# Shaping a minibinder against a cupin domain

The target was a cupin domain-containing protein from Reichenbachiellaceae, possibly a single domain of it: MEVIRSIKSELIDSNRPIAKAIHKTDCGSTMCIGFNREMKLNEHVTHKPTTLLVLYGSIIYSEKAKTLQLDQLDQYKIPISMPHTVEAREDSMILLMQG

The starting design was an 86-residue minibinder: NEKEKYVFESPRGSVKLTRKEIEKFLSVLKKMKKEGKKVGVFDAGNGFIRIDYDPDEGEVDVIYLPNLIADTAIDEVIELLEKLLQ

This is the structural model for those sequences.
């Protein structure tokens, strides 16, 4: 089963975002994360170079002094060790490419 | 006690957990292994940890959302957590 379809299936009855590793290497990974509208990732950091890409939907990315709306196909390079949150404005699917 | 933090660490990453969170992590893993349950989730820090378990390979992905913090044998994770409680 394809990872994105599996995430969508799990989201039907979930009260939390659903994340799965879609690709792994020795040096890094790509995480795919699905959201129902208004779901969020509470404040966290990343410890590796990370690019966020919106596959579909719309999310609000917030870090210290910056808040961005990222829509379908937008991307953003998350600074290492920068505390941030993500909140879905609508049903959304994102990739976090780390490594 | 509840204020004490332990470091769960692997080559992929690490997370600081309270003793209660380590006990929950163990409980979830042991239940997953006994029942062949492929997904486990528990609250940790200001978020949650998700465990994806492959019973055929005996391996887990441990995700402190959104970070993959371990991908190794379920028994190795159990053993590491048990040592942290010692």
């Amino acid at each position: 089963m394809e990872v994105i379809r599996s995430i969508k299936s799990e989201l039907i009855d979930s009260n939390r975002p659903i994340a799965k590793a879609i690709h792994k290497t020795d040096c890094g990974s790509t995480m795919c994360i699905g959201f129902n509208r208004e779901m969020k990732l509470n404040e966290h950091v990343t410890h590796k170079p990370t690019t966020l890409l919106v596959l579909y939907g719309s999310i609000i990315y917030s870090e210290k002094a910056k808040t961005l709306q990222l829509d379908q196909l937008d991307q953003y390079k998350i600074p290492i060790s920068m505390p941030h949150t993500v909140e879905a404005r609508e049903d959304s699917m994102i990739l976090l490419m780390q490594g | 006690n509840e204020k004490e933090k332990y470091v769960f660490e692997s080559p992929r990453g690490s997370v600081k957990l309270t003793r209660k969170e380590i006990e929950k992590f163990l409980s979830v893993l042991k239940k997953m292994k006994k029942e062949g349950k492929k997904v486990g989730v528990f609250d940790a820090g200001n978020g949650f940890i998700r465990i994806d378990y492959d019973p055929d390979e005996g391996e887990v992905d441990v995700i402190y959302l959104p970070n993959l913090i371990a991908d190794t044998a379920i028994d190795e994770v159990i053993e590491l957590l048990e040592k942290l409680l010692q």

The target's site combined hydrophobic side chains, including Ala19, Met31, Ile33 and Leu41, with charged Glu10, Arg16, Lys20 and Lys24. The binder met it with strands and loops.

All structures were computed, and each outcome reflects how a prediction model judged the interface, with nothing measured. Every mutant was made from, and compared with, the best design so far, called the parent. Swapped residues are always the binder's.

## The binder's strands and their charged neighbours

Asp43→Tyr, in strand 3, made a much poorer predicted binder. Aspartate had formed a salt bridge with the target's Arg16, which neutral tyrosine could not replace. The mutant had no reliable pose, suggesting that this charge pair helped position the binder.

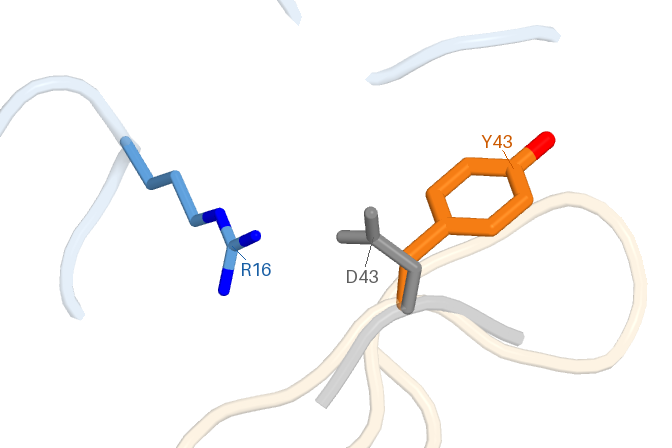
Asp43→Tyr near target Arg16, overlaid on the parent's pose, with the old side chain gray, the new orange and target residues blue. Only one of the repeated predictions is pictured each time, with dashes for its possible hydrogen bonds; the description keeps to bonds found in a majority of the models.

Phe48→Met, Asp61→Ser and Asn67→Gly together ranked worse. Met48 still lay against the target's Arg16, but Ser61 traded a salt bridge to target Lys24 for a hydrogen bond. Gly67 gave up hydrogen bonds to the target's Val45 backbone and Gln98. Either polar loss could have mattered.

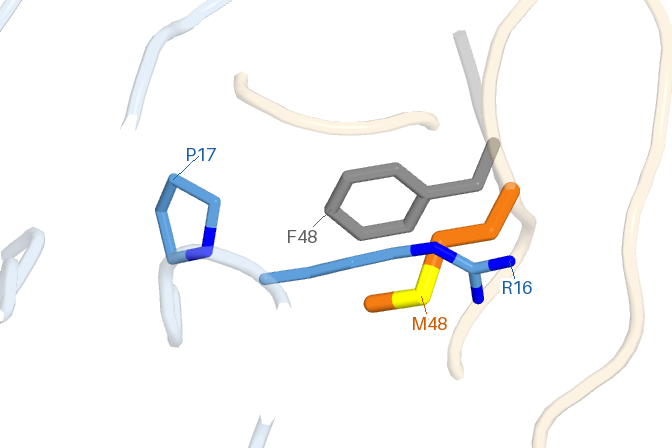
Phe48→Met beside target Arg16 and Pro17.

Asp52→Phe, in strand 4, was expected to reduce affinity. Aspartate had only grazed the target's Ala19 and Lys20, whereas the ring rested on both. Added contact was not enough, perhaps because this charged neighbourhood suited a small polar group better.

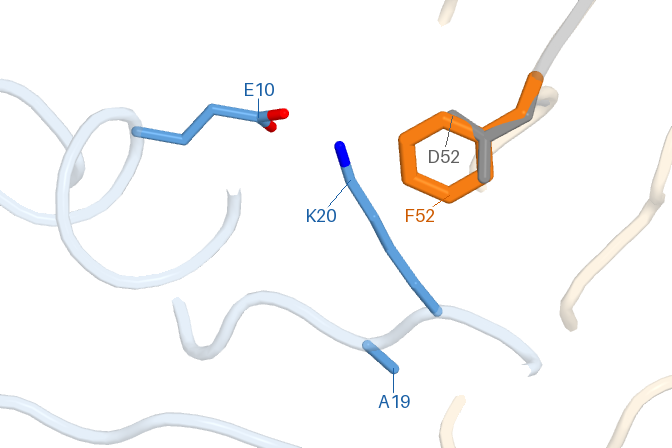
Asp52→Phe with target Glu10, Ala19 and Lys20.

With Asp43→Leu, Asn67→Asp and Asp71→Glu, predicted binding was greatly reduced, and the model could not place the binder with confidence. Glu71 retained the charge that had paired with target Lys24, but Leu43 had none for target Arg16, and Asp67 lacked asparagine's side-chain hydrogen-bond donor.

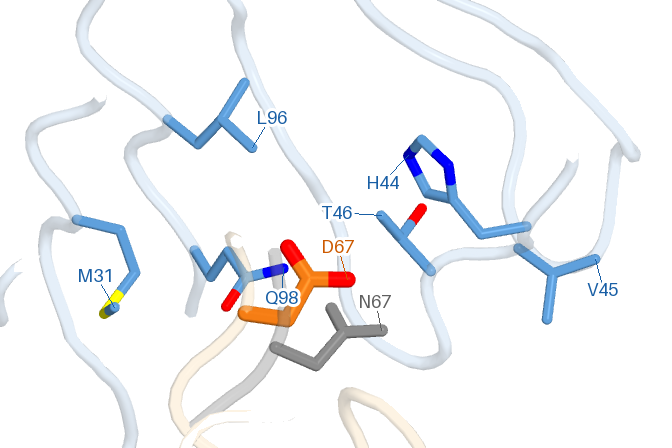
Asn67→Asp, overlaid on the parent's pose, near target Val45 and Gln98.

Asp43→Ser, Asp61→Tyr and Leu65→Lys ranked far worse, again without a dependable pose. These swaps removed acidic partners of the target's Arg16 and Lys24, and put a charge where leucine had touched target Pro17, Ala19 and Leu41. Each was a plausible liability.

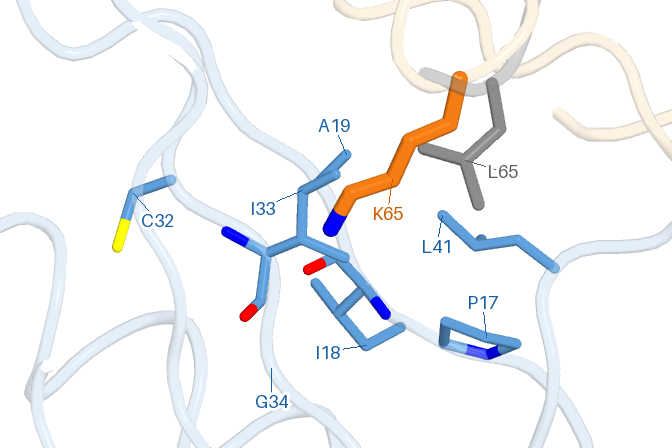
Leu65→Lys, overlaid on the parent's pose, among target Pro17, Ala19 and Leu41.

## The binder's loops and adjoining strands

Arg12→Gln, Asp52→Thr and Asn67→Leu produced a much poorer predicted binder whose placement was uncertain. In the parent, Arg12 had touched the target's Lys24 and hydrogen-bonded to its Thr25 and Gly28 backbone, while Asp52 made little contact. Leucine's side chain could not reproduce the polar bonding of Asn67, though its share of the loss was unknown.

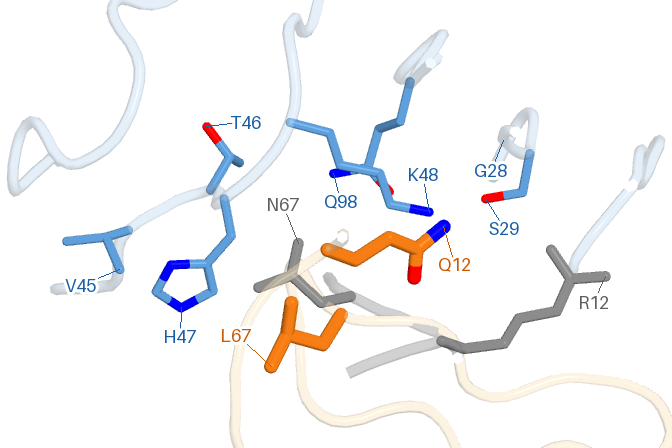
Arg12→Gln and Asn67→Leu, overlaid on the parent's pose, near target Gly28, Val45 and Gln98.

Leu65→Met was expected to enhance affinity greatly, and this mutant became the parent. Methionine touched the same target residues as leucine: Pro17, Ala19 and Leu41. Nearby, binder Pro66 gained contact with target Ile33, and binder Leu68 with target Met31. A flexible, unbranched side chain may have let the loop settle better, although those extra contacts had also appeared in the poorer mutant containing Gly67.

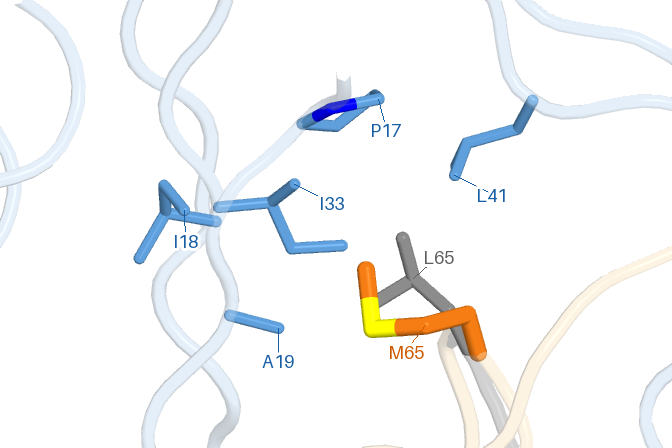
Leu65→Met with target Pro17, Ala19, Ile33 and Leu41.

Tyr6→Lys, Arg12→Gln and Asp52→Asn ranked better, and all were carried into the next parent. Position 6, in strand 1, had no consistent target contact before or after. Gln12 surrendered arginine's hydrogen bonds and merely brushed target Lys48, while Asn52 gained a hydrogen bond to the target's Ala19 backbone. Asparagine's amide can donate such a bond, offering a possible explanation, but no swap was isolated.

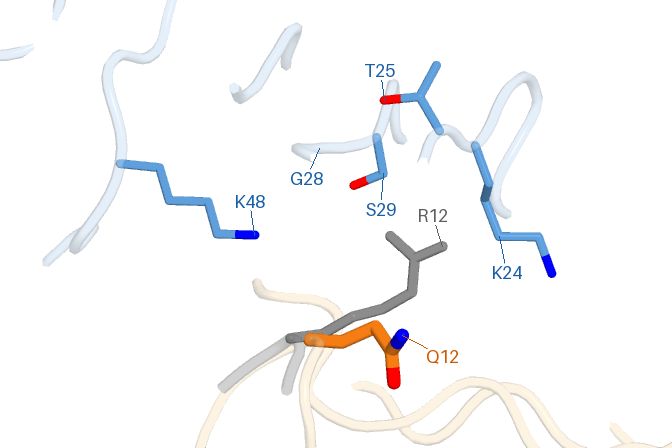
Arg12→Gln near target Thr25, Gly28 and Lys48.

Predicted binding was sharply reduced by Asn52→Glu, Tyr64→His and Met65→Phe. Glu52 exchanged the backbone bond for a salt bridge to target Lys20, but also approached the negative target Glu10. Position 64 stayed out of steady contact, and Phe65 added target Ile33 to methionine's partners. Binder Asn46 and Arg50 lost their hydrogen bonds to the target, suggesting that the larger side chains had shifted the fit.

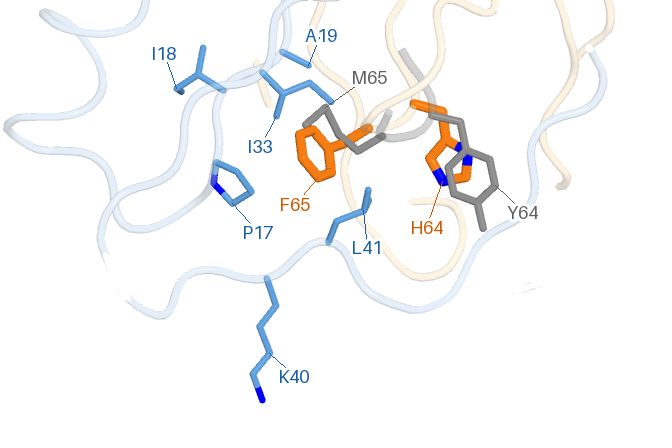
Met65→Phe and Tyr64→His near target Pro17, Ala19, Ile33 and Leu41.

Val39→Leu, Met65→Gly and Pro66→Met ranked much worse. Position 39, in strand 3, remained marginally in touch with target Glu10. Met66 lost proline's contact with target Ile33 but reached target Thr46, Ile78 and His84, while Gly65 abandoned methionine's hydrophobic patch. Emptying that patch and loosening the loop probably outweighed the new contacts.

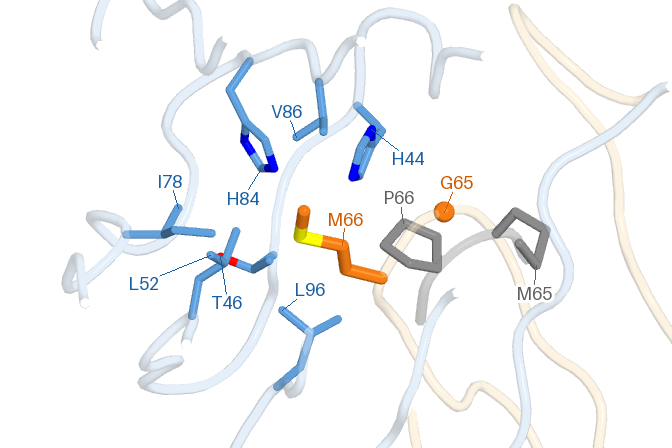
Pro66→Met and Met65→Gly near target His44, Thr46, Ile78 and His84.

Asn46→Gln left predicted binding essentially unchanged, so the parent was kept. This loop residue retained its backbone hydrogen bond to target Asn42 but lost the bond to the target's Glu43 backbone, which therefore seemed dispensable.

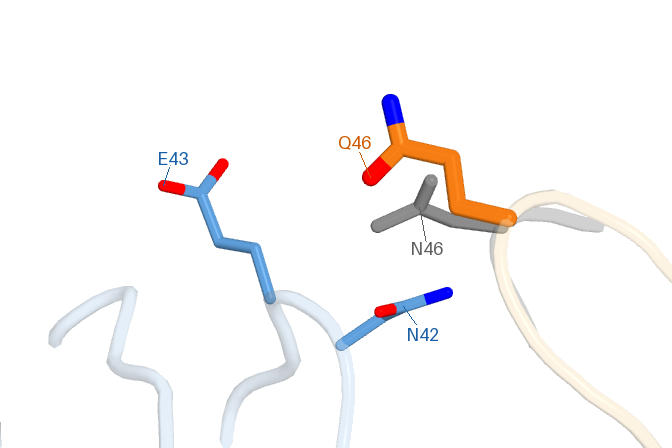
Asn46→Gln beside target Asn42 and Glu43.

## Around the target's Ala19

Val41→Leu, Arg50→Val and Asn67→Leu gave a poorer predicted binder. Leu41 kept valine's contact with target Arg16. Val50 forfeited arginine's salt bridge to target Glu10 and hydrogen bond to the target's Ala19 backbone, and Leu67 only skimmed asparagine's former partners. New packing elsewhere apparently did not repay these polar losses.

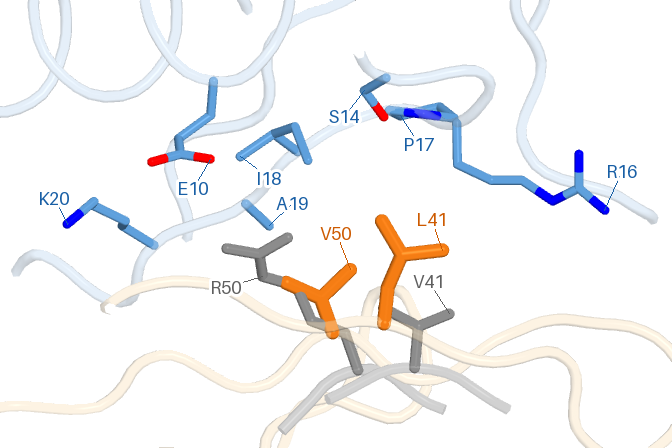
Arg50→Val and Val41→Leu near target Glu10, Arg16 and Ala19.

Ile63→Gln, in strand 5, was expected to reduce affinity severely. Glutamine still lay on the target's Ala19 and Met31, but binder Arg50 and Asn52 lost their bonds to the Ala19 backbone, and binder Met65 left target Pro17. A polar amide on this hydrophobic surface seemed to unsettle its neighbours.

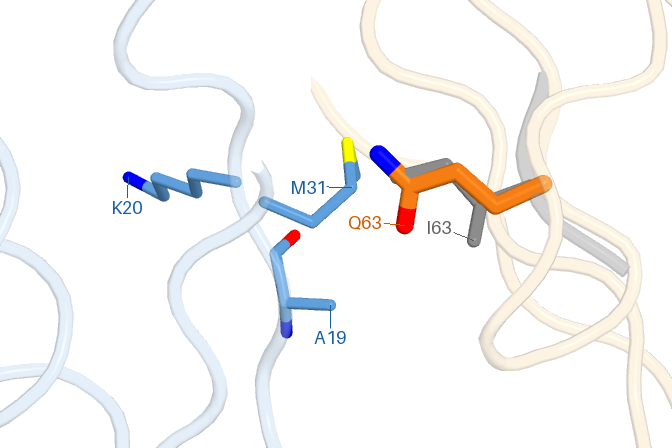
Ile63→Gln with target Ala19, Lys20 and Met31.

Arg50→Met ranked worse. Methionine settled against the target's Ile18 and Ala19 and removed a positive charge near target Lys20, but lost the Glu10 salt bridge and Ala19 backbone bond. Arginine's polar contacts appeared to be worth the possible repulsion.

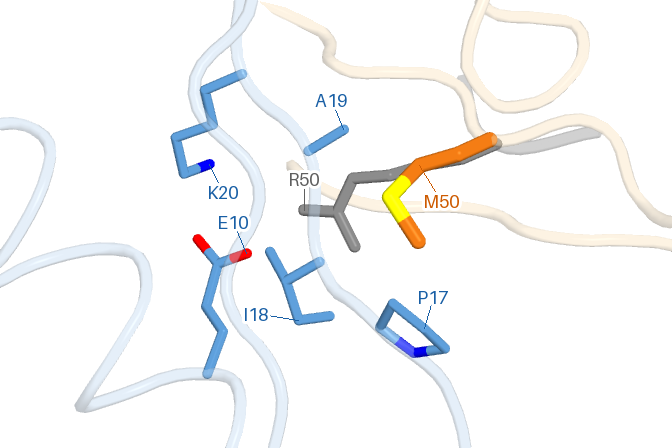
Arg50→Met among target Glu10, Ile18, Ala19 and Lys20.

## The flanks of the site

Phe48→Tyr, Pro66→Ala and Asn67→Gln made a far poorer predicted binder. Tyr48 gained a hydrogen bond to the target's Pro17 backbone. However, Ala66 lost proline's contacts with target Leu41, His44 and Leu96, and Gln67 no longer bonded to target Gln98. Binder Met65 also slipped off target Pro17 and Ala19, suggesting a displaced loop.

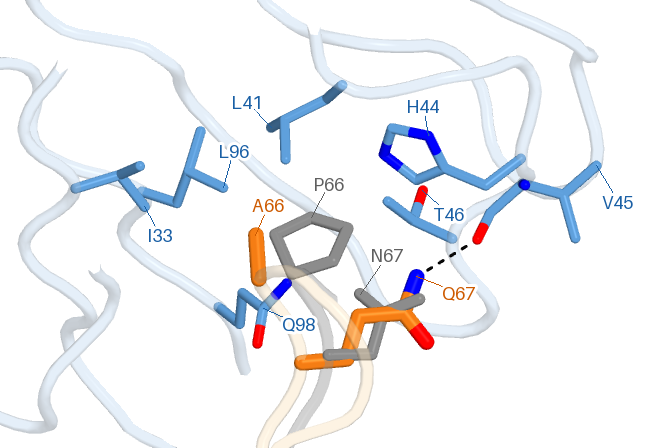
Pro66→Ala and Asn67→Gln near target Ile33, His44, Leu96 and Gln98.

With Phe48→Glu, Ile63→Asp and Asp71→Trp, predicted binding was greatly reduced. Glu48 formed a salt bridge with target Arg16, while binder Asp43 lost its own. Trp71, in strand 6, spread across the target from Ala21 to Lys24 but gave up a salt bridge. Asp63 largely withdrew from target Ala19 and Met31, consistent with that surface disfavouring polar groups.

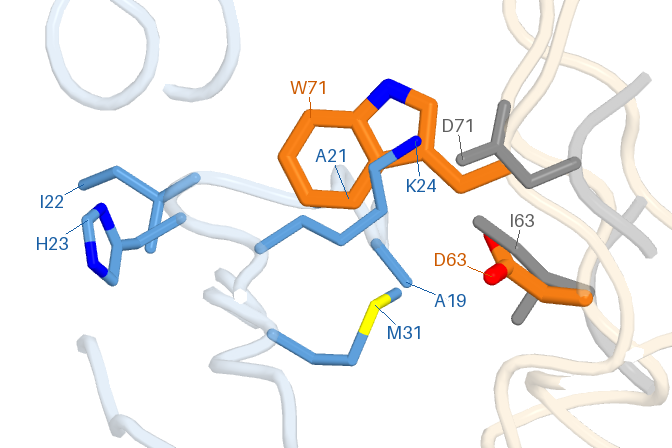
Asp71→Trp and Ile63→Asp near target Ala19, Lys24 and Met31.

## What the target wants

The best design carried Tyr6→Lys, Arg12→Gln, Asp52→Asn and Leu65→Met. It ranked far better than the start, with a confidently predicted interface: NEKEKKVFESPQGSVKLTRKEIEKFLSVLKKMKKEGKKVGVFDAGNGFIRINYDPDEGEVDVIYMPNLIADTAIDEVIELLEKLLQ

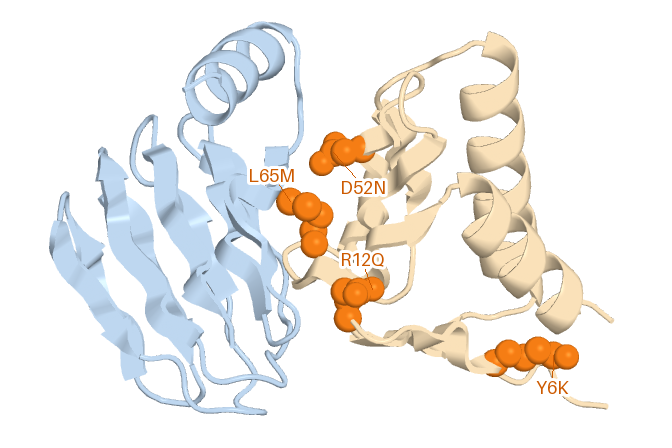
The final complex, with the target pale blue, the binder pale orange and side chains differing from the start as orange spheres.

The predictions favoured a hydrophobic centre, with binder Ile63 on target Ala19 and Met31, and flexible Met65 on target Pro17, Ala19 and Leu41. Around it, they favoured an acidic Asp43 facing target Arg16 and a basic Arg50 facing target Glu10. Single swaps supported each of these choices.

Evidence from combined swaps was less direct. It favoured binder Pro66 for loop packing, small amides at 52 and 67 for hydrogen bonds, Phe48 against target Arg16, and acids at 61 and 71 beside target Lys24. Binder positions 12 and 46 tolerated glutamine.

The predictions argued against polar groups at binder position 63, aromatic bulk at 52, and trading the charges at 43 and 50 for neutral side chains. Additional contacts seldom helped when they came at the expense of existing ones.